User: An exposed tyrosine sits at the center of this site on the TfoX/Sxy family DNA transformation protein from Oceanirhabdus seepicola. How does an antibody Fv fit around it?

The target is: MNNLSKVVNIGKSLEEKLNKVGINSYEELKYLGTNEVIIRLKNEGLEPCLNMSYAIEGAIKGVRWHGLSEGEKKRVREIFERVSQ

The starting Fv is: VH: QVQLLESGGKLVKPGGSLRLSCAASGFTFDYYGMIWIRQAPGKGLEWISYINYYGDYIIYADSLMGRFTISRDNAKNSLYLQMNSLRTEDTAVYYCARVDFGYSSGGKPGESGLHWGQGTLVTVSS VL: DIVMTQSPLSLPVTPGEPASISCRSSQSLVRSNGYTNLEWYLQKPGQSPQLLIYLVSNRASGVPDRFSGSGSGTDFTLKISRVEAEDAGVYYCMQSSYLPYTFGGGTKVEIK

Computed backbone of the complex, before any changes:
């Protein structure tokens, strides 16, 4: 059973990408964390972008991604930039 | 170069409390989930608790009955295990470990598993 | 919880001979993406465990090719084609397909 479909910031397109990298539930998303999720998306060639990275962090924290603090956004940006190298 | 160094293990009496620390270096600590595992003398390995990178997702082994608390301080690159109401059965070497999830989707698997610290001995005895 | 059962519990081996260790899970370890997260660790005397095999059959970096893993579903095997003195220790299988992660009871390999 897939319970990502009603998680904040996770639309159908992002859900499909998460499913492709073996993430099928909100519990799995929280367990893995944003760093690992972005790595998997990159390695599978699903071309994560910065806004998607914010969406994932917000989903884990239960907030819309615009509600992330500037410090949280900076941390996500650092993760994304390191993985994209 | 990844290093995990546990500390705080010592002799305590039954019913006592003890806090273990795990100092991490050589990697970006707040990127990874962490786990505590223990090994009683002459026995096998038993996982204790997992905490995710952010510290907002935590699971415990049922056998602990709420006596242990995992926490982390990402600013200090440190993982903790608070142990209360200690019993003789809690005598063990306690390991912290970094969890590497690896690449697991179709196509190319990545290396996964645990990166272990050195362990710290907790002895619970009268 | 998924129970991991190892056999044998103790395995004395003459150097140069092969060794085989069995690990069985109480439930299938196959994930929805088709992968099976089954690992093997070696704990040498006085040391912490070290990873040998991940995803059933992949050798970790630096692990000699005399180590091989195989199996599927619930039944897994670690083989050492020619045991060397440095291979002594306790071998553990671990499943990391489903929380909580669980270990086998261990197999002590002793060099005769």
């Amino acid at each position: 059973m897939n319970n990502l479909s009603k998680v904040v910031n996770i639309g159908k397109s992002l859900e499909e990408k998460l499913n492709k990298v073996g993430i099928n539930s909100y519990e799995e998303l929280k367990y893995l964390g944003t760093n690992e999720v972005i790595i998997r998306l990159k390695n599978e060639g699903l071309e994560p972008c910065l806004n998607m990275s914010y969406a994932i962090e917000g989903a884990i924290k239960g907030v819309r991604w615009h509600g992330l603090s500037e410090g949280e956004k900076k941390r996500v940006r650092e993760i994304f930039e390191r993985v994209s190298q | 170069q990844v290093q995990l160094l546990e500390s705080g293990g010592k002799l305590v009496k039954p019913g006592g409390s003890l806090r273990l620390s795990c100092a991490a270096s050589g990697f970006t600590f707040d990127y990874y989930g962490m786990i505590w595992i223990r090994q009683a003398p002459g026995k096998g390995l038993e996982w204790i608790s997992y905490i995710n990178y952010y510290g907002d997702y935590i699971i415990y082994a049922d056998s602990l009955m709420g006596r242990f608390t995992i926490s982390r301080d990402n600013a200090k690159n440190s993982l903790y295990l608070q142990m209360n109401s200690l019993r003789t059965e809690d005598t063990a070497v306690y390991y912290c470990a970094r969890v590497d999830f690896g690449y697991s989707s179709g196509g190319k698997p990545g290396e996964s598993g645990l990166h272990w610290g050195q362990g710290t001995l907790v002895t619970v005895s009268s | 919880d998924i129970v991991m059962t190892q056999s044998p519990l103790s395995l004395p081996v003459t150097p140069g001979e092969p060794a085989s260790i069995s690990c069985r899970s109480s439930q299938s370890l196959v994930r929805s993406n088709g992968y099976t997260n089954l690992e093997w660790y070696l704990q040498k005397p006085g040391q912490s465990p070290q990873l040998l095999i991940y995803l059933v059959s992949n050798r970790a970096s630096g692990v000699p090719d005399r180590f091989s893993g195989s199996g599927s579903g619930t039944d897994f095997t670690l083989k050492i084609s020619r045991v060397e003195a440095e291979d002594a220790g306790v071998y553990y299988c671990m499943q990391s397909s489903y929380l909580p992660y669980t270990f086998g009871g261990g197999t002590k390999v002793e060099i005769k």

Model: With each chain numbered sequentially, that tyrosine is target Y31. Heavy Y50, Y57 and F101 surround it, together with light L99 and Y101. All structures here are computed, and each substitution's effect is inferred from how a prediction rates the interface, not from measurement. Each mutant is compared with the parent, the best design so far.

User: What does heavy Y54->K + G106->N do?

Model: Heavy Y54, in CDR-H2, rests against target K61, while heavy G106, in CDR-H3, has no steady contact. This mutant is predicted to bind far worse and is dropped. It has no reliable pose. Repulsion between the new lysine and target K61 is plausible, but the two substitutions cannot be separated.

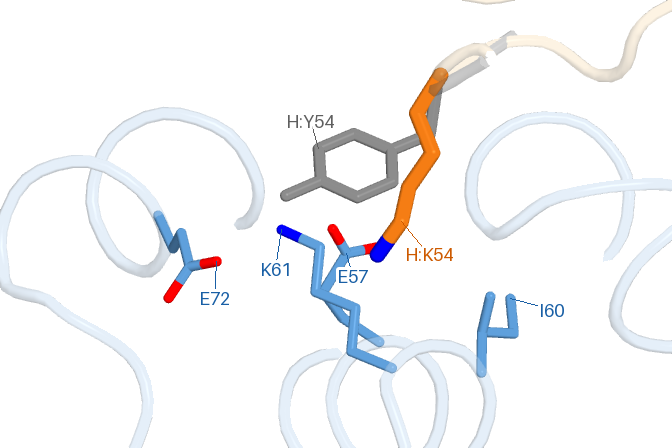
Heavy Y54->K laid onto the parent's pose, with the old side chain gray, the new one orange and target E57, I60, K61 and E72 blue. Here and below, any dashes link polar atoms that lie close in one sampled model; the text follows the consensus of the predictions, so the two can differ.

User: And heavy Y54->F + light Y101->W?

Model: Heavy Y54 touches target K61, and light Y101, in CDR-L3, touches target Y31. The mutant scores about level with the parent, which stays. Both new rings keep those contacts, and heavy F54 also reaches target R75. Neither hydroxyl seems essential, unless opposing effects cancel.

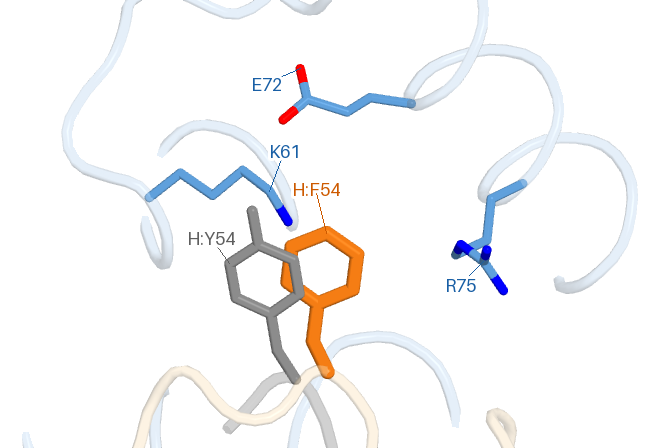
Heavy Y54->F with target K61, E72 and R75.

User: What about heavy D56->T?

Model: This CDR-H2 aspartate only grazes target I60. The predicted effect is negative, so it is retained. The mutant cannot be placed with confidence, and so faint a contact does not explain the loss.

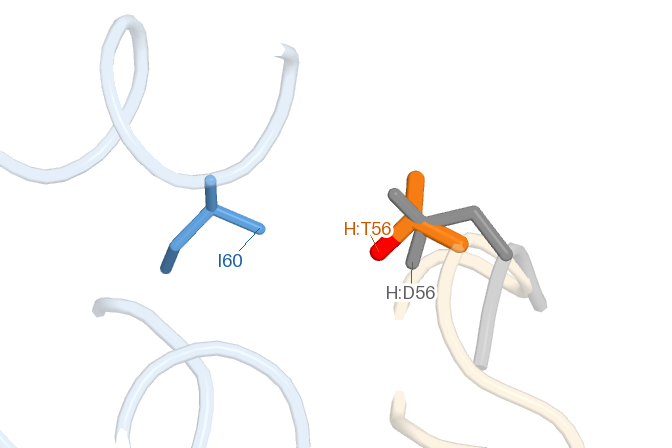
Heavy D56->T beside target I60.

User: How does heavy Y50->V fare?

Model: Heavy Y50, in CDR-H2, lies against target Y31 and hydrogen bonds to its backbone. The substitution is predicted to stabilize the complex and is carried forward. Valine gives up the bond but still touches target Y31, and heavy D30 gains a backbone hydrogen bond to target R75. A smaller side chain may let the crowded target tyrosine settle more comfortably.

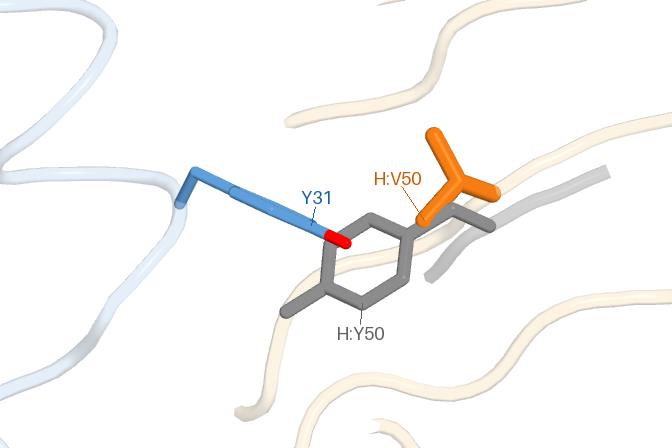
Heavy Y50->V beside target Y31.

User: What happens with heavy Y31->L?

Model: The antibody's own Y31, in CDR-H1, contacts target N35, I79 and R82. The mutant scores above the parent and replaces it. Leucine keeps target N35 and I79 but not R82, and heavy D30 loses its new backbone bond. A compact aliphatic group probably suits the surface around target I79 better than a bulky phenol.

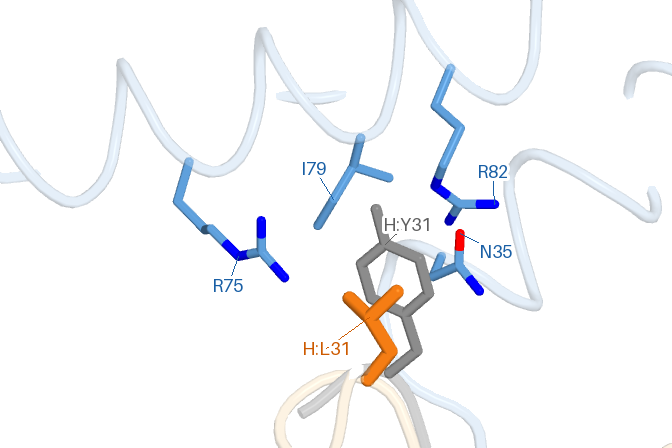
Heavy Y31->L with target N35, R75, I79 and R82.

User: And heavy Y57->R?

Model: Heavy Y57, in CDR-H2, spreads across target E27, K30 and Y31. Arginine is predicted to destabilize the complex severely, so the parent stands. No dependable pose emerges. Likely a flexible, charged side chain cannot replace the broad ring lying over the target's lysine and tyrosine.

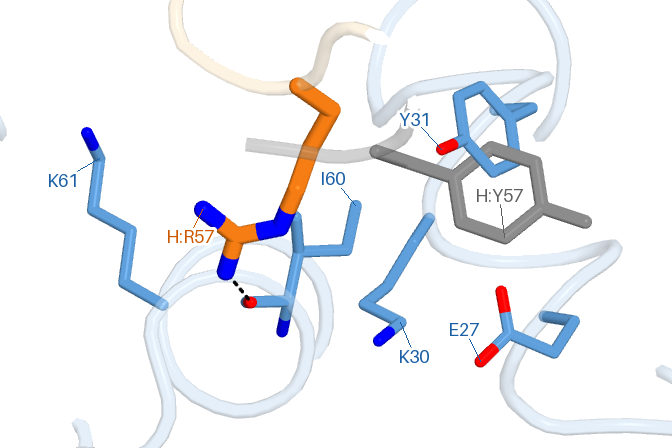
Heavy Y57->R with target E27, K30, Y31, I60 and K61.

User: What does heavy D30->N change?

Model: Heavy D30, in CDR-H1, forms a salt bridge with target R75. The predicted effect is strongly negative, and aspartate stays. Asparagine holds no lasting contact, while heavy N52 loses its packing against target K30 and heavy Y53 leaves target I60. Since the two side chains are nearly the same size, the charge appears to be what anchors this edge.

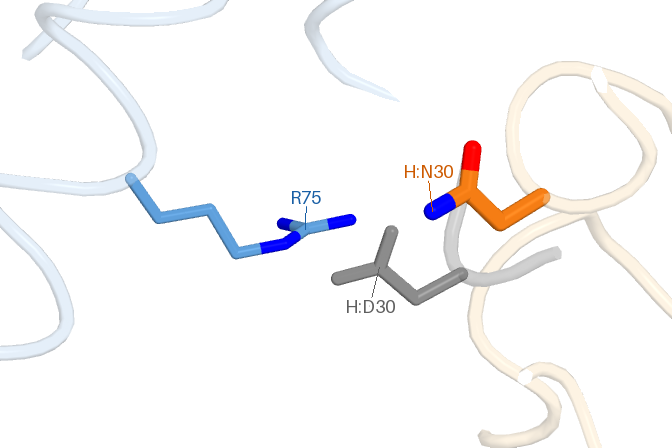
Heavy D30->N beside target R75.

User: How about heavy Y57->H?

Model: The parent's tyrosine still covers target E27, K30 and Y31. This mutant scores far below the parent and is discarded. Its placement is uncertain. Taken with the arginine result, that suggests the position needs a large, mostly nonpolar ring, which a small, polar imidazole does not supply.

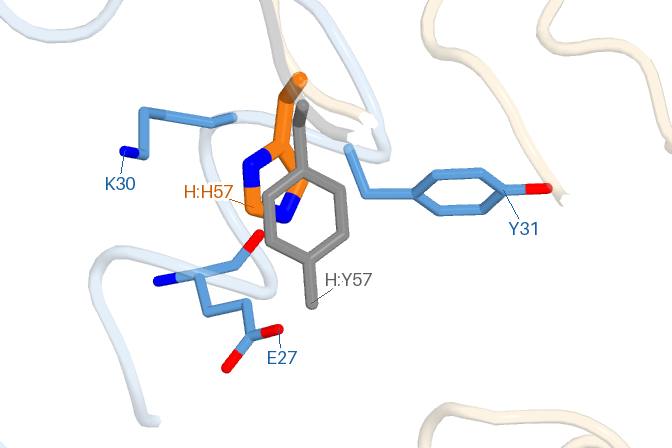
Heavy Y57->H with target E27, K30 and Y31.

User: What comes of heavy Y54->F + S104->G?

Model: Heavy Y54 leans on target K61, and heavy S104, in CDR-H3, hydrogen bonds through its backbone to target N43. The mutant is predicted to bind worse, so neither substitution is kept. Both contacts survive, leaving the loss unexplained. Glycine may loosen the loop, but its effect is not isolated here.

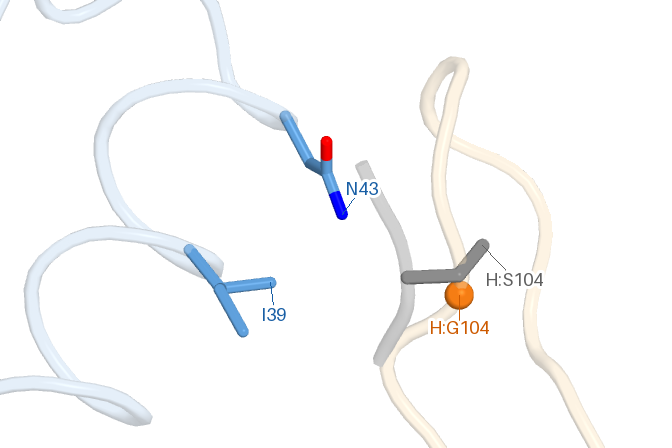
Heavy S104->G with target I39 and N43.

User: And heavy T28->E + P109->N?

Model: Heavy T28, in CDR-H1, just brushes target R75, and heavy P109, in CDR-H3, has no consistent contact. The predicted effect is positive, and both substitutions enter the parent. Heavy E28 forms salt bridges with target R75 and R82, whereas heavy N109 finds no steady partner. Matching that basic patch is the likelier cause, though a change in the CDR-H3 backbone could contribute.

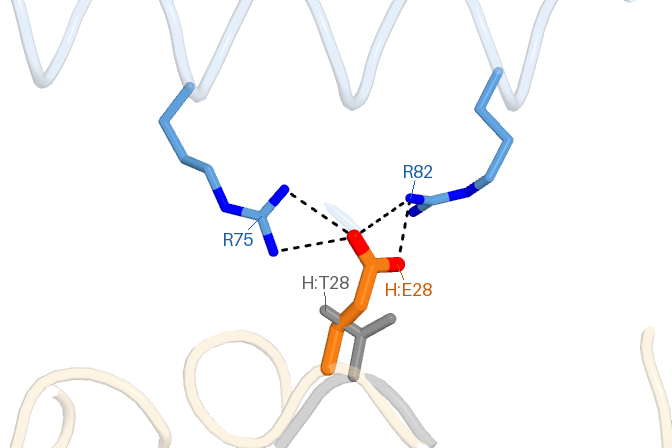
Heavy T28->E with target R75 and R82.

User: What about heavy N52->R?

Model: Heavy N52, in CDR-H2, nestles against target K30 and Y31 and hydrogen bonds to the K30 backbone. The mutant is predicted to bind much worse and is set aside. Its pose is unresolved. Arginine is probably too long for a spot so close to the target's main chain.

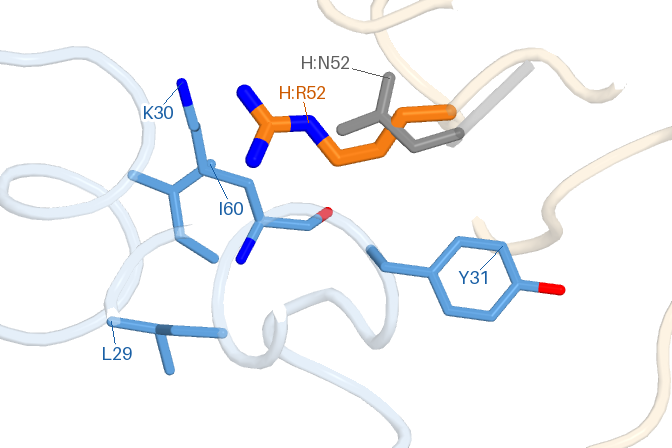
Heavy N52->R laid onto the parent's pose, with target L29, K30, Y31 and I60.

User: How does light N33->D do?

Model: Light N33, in CDR-L1, sits against G22 in a target loop. The predicted effect is neutral, leaving the parent unchanged. Aspartate keeps that contact, and heavy S105 gains a hydrogen bond to target E44 without evident benefit. This contact seems indifferent to the added charge.

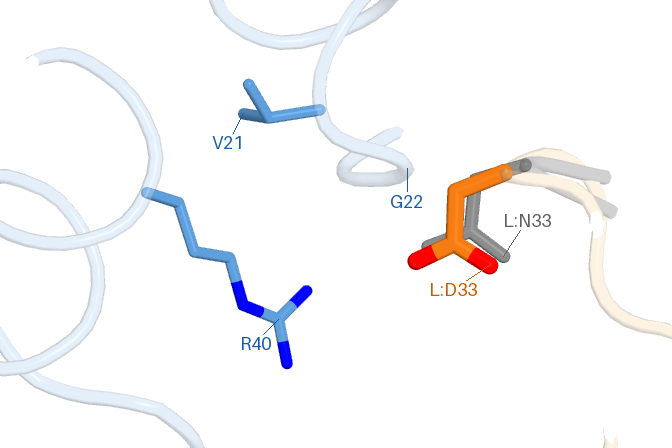
Light N33->D with target V21, G22 and R40.

User: And its neighbor, light S32->N?

Model: Light S32 hydrogen bonds to target N24. The mutant scores about the same as the parent and is not adopted. Asparagine trades the bond for contact with target G22, apparently an even exchange.

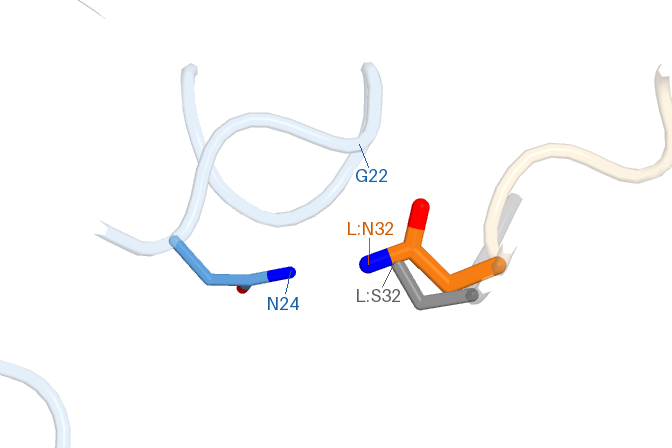
Light S32->N with target G22 and N24.

User: What does heavy S104->Q do?

Model: In this parent, heavy S104 only skims target N43. Predicted binding is essentially unchanged, so serine remains. Glutamine makes glancing contact with target E36 and R40, which suggests that neither side chain adds much direct grip.

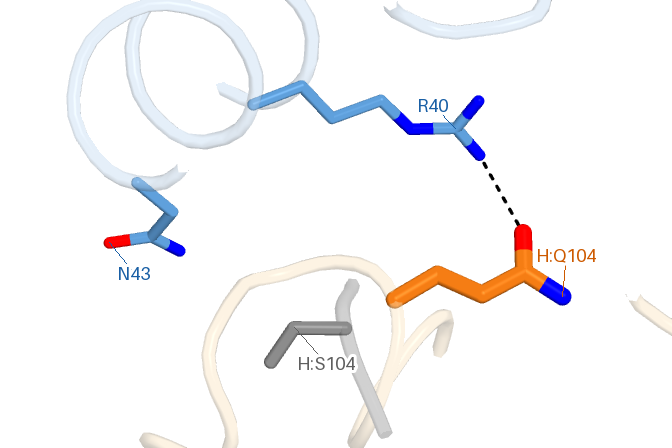
Heavy S104->Q with target R40 and N43.

User: What happens with heavy N52->Q?

Model: Heavy N52 bonds to the backbone of target K30 and touches both K30 and Y31. The substitution is predicted to destabilize the complex greatly and is rejected. Glutamine bonds to the backbones of both residues, and new hydrogen bonds link heavy Y53 to target T34 and heavy Y57 to target E27. However, heavy E28 loses its salt bridge to target R75, heavy L31 leaves target N35, and heavy Y53 leaves target I60. As with arginine, extra length is the likely problem, here shifting the interface at a cost the added bonds do not repay.

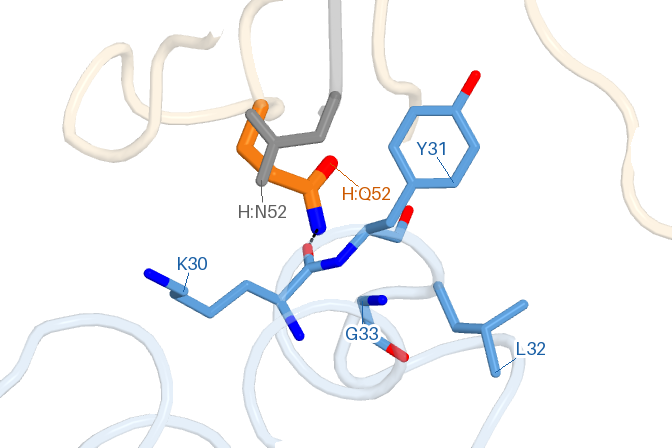
Heavy N52->Q with target K30, Y31, L32 and G33.

User: And heavy Y54->V?

Model: Heavy Y54 lies along target K61. The mutant is predicted to bind about as well as the parent, which is retained. Valine keeps that contact, and heavy D56 gains a backbone hydrogen bond to target K30. A ring therefore seems unnecessary here, and modest nonpolar contact with the lysine may suffice.

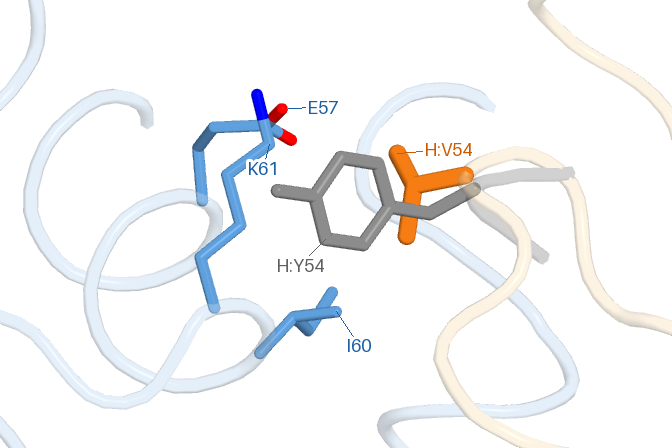
Heavy Y54->V with target E57, I60 and K61.

User: Which design comes out best overall?

Model: It carries heavy T28->E + Y31->L + Y50->V + P109->N, with the light chain unchanged. It is predicted to bind far better than the starting Fv, and its interface is modelled with confidence.

Its sequence is: VH: QVQLLESGGKLVKPGGSLRLSCAASGFEFDLYGMIWIRQAPGKGLEWISVINYYGDYIIYADSLMGRFTISRDNAKNSLYLQMNSLRTEDTAVYYCARVDFGYSSGGKNGESGLHWGQGTLVTVSS VL: DIVMTQSPLSLPVTPGEPASISCRSSQSLVRSNGYTNLEWYLQKPGQSPQLLIYLVSNRASGVPDRFSGSGSGTDFTLKISRVEAEDAGVYYCMQSSYLPYTFGGGTKVEIK

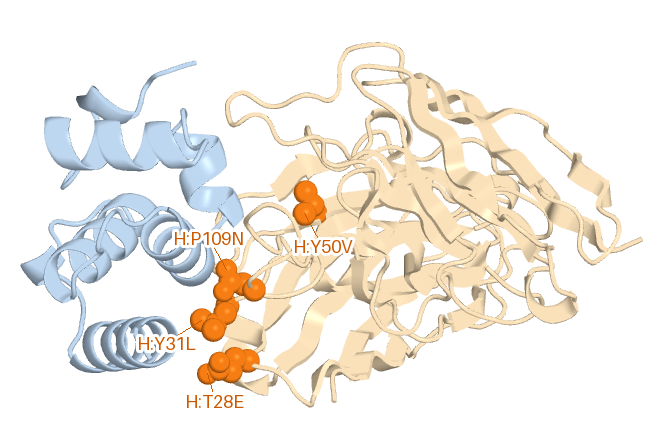
The whole final complex, with the target pale blue, the binder pale orange and the side chains that differ from the start as orange spheres.

User: So what does this target want from a binder?

Model: The predictions favor a largely nonpolar surround for target Y31: rings at heavy Y57, heavy F101 and light Y101, leucine at light 99, and a compact valine rather than tyrosine at heavy 50. Next to it, they favor the short asparagine at heavy 52, bonded to the target K30 backbone.

Facing target R75 and R82, they favor acidic residues, clearly at heavy 30 and probably at heavy 28, with leucine at heavy 31 against target I79. Heavy Y53 and Y103 hydrogen bond to target E57 and E44 respectively, and light R31 pairs with target E28, although these, like heavy F101 and light L99, are never varied. Heavy 54 accepts valine, heavy 104 accepts glutamine, and light 32 and 33 tolerate modest polar swaps.

The predictions argue against lengthening heavy N52, neutralizing heavy D30, replacing heavy Y57 with arginine or histidine, or putting threonine at heavy 56. Lysine at heavy 54, glycine at heavy 104 and asparagine at heavy 106 are also suspect, though each appears only alongside another substitution.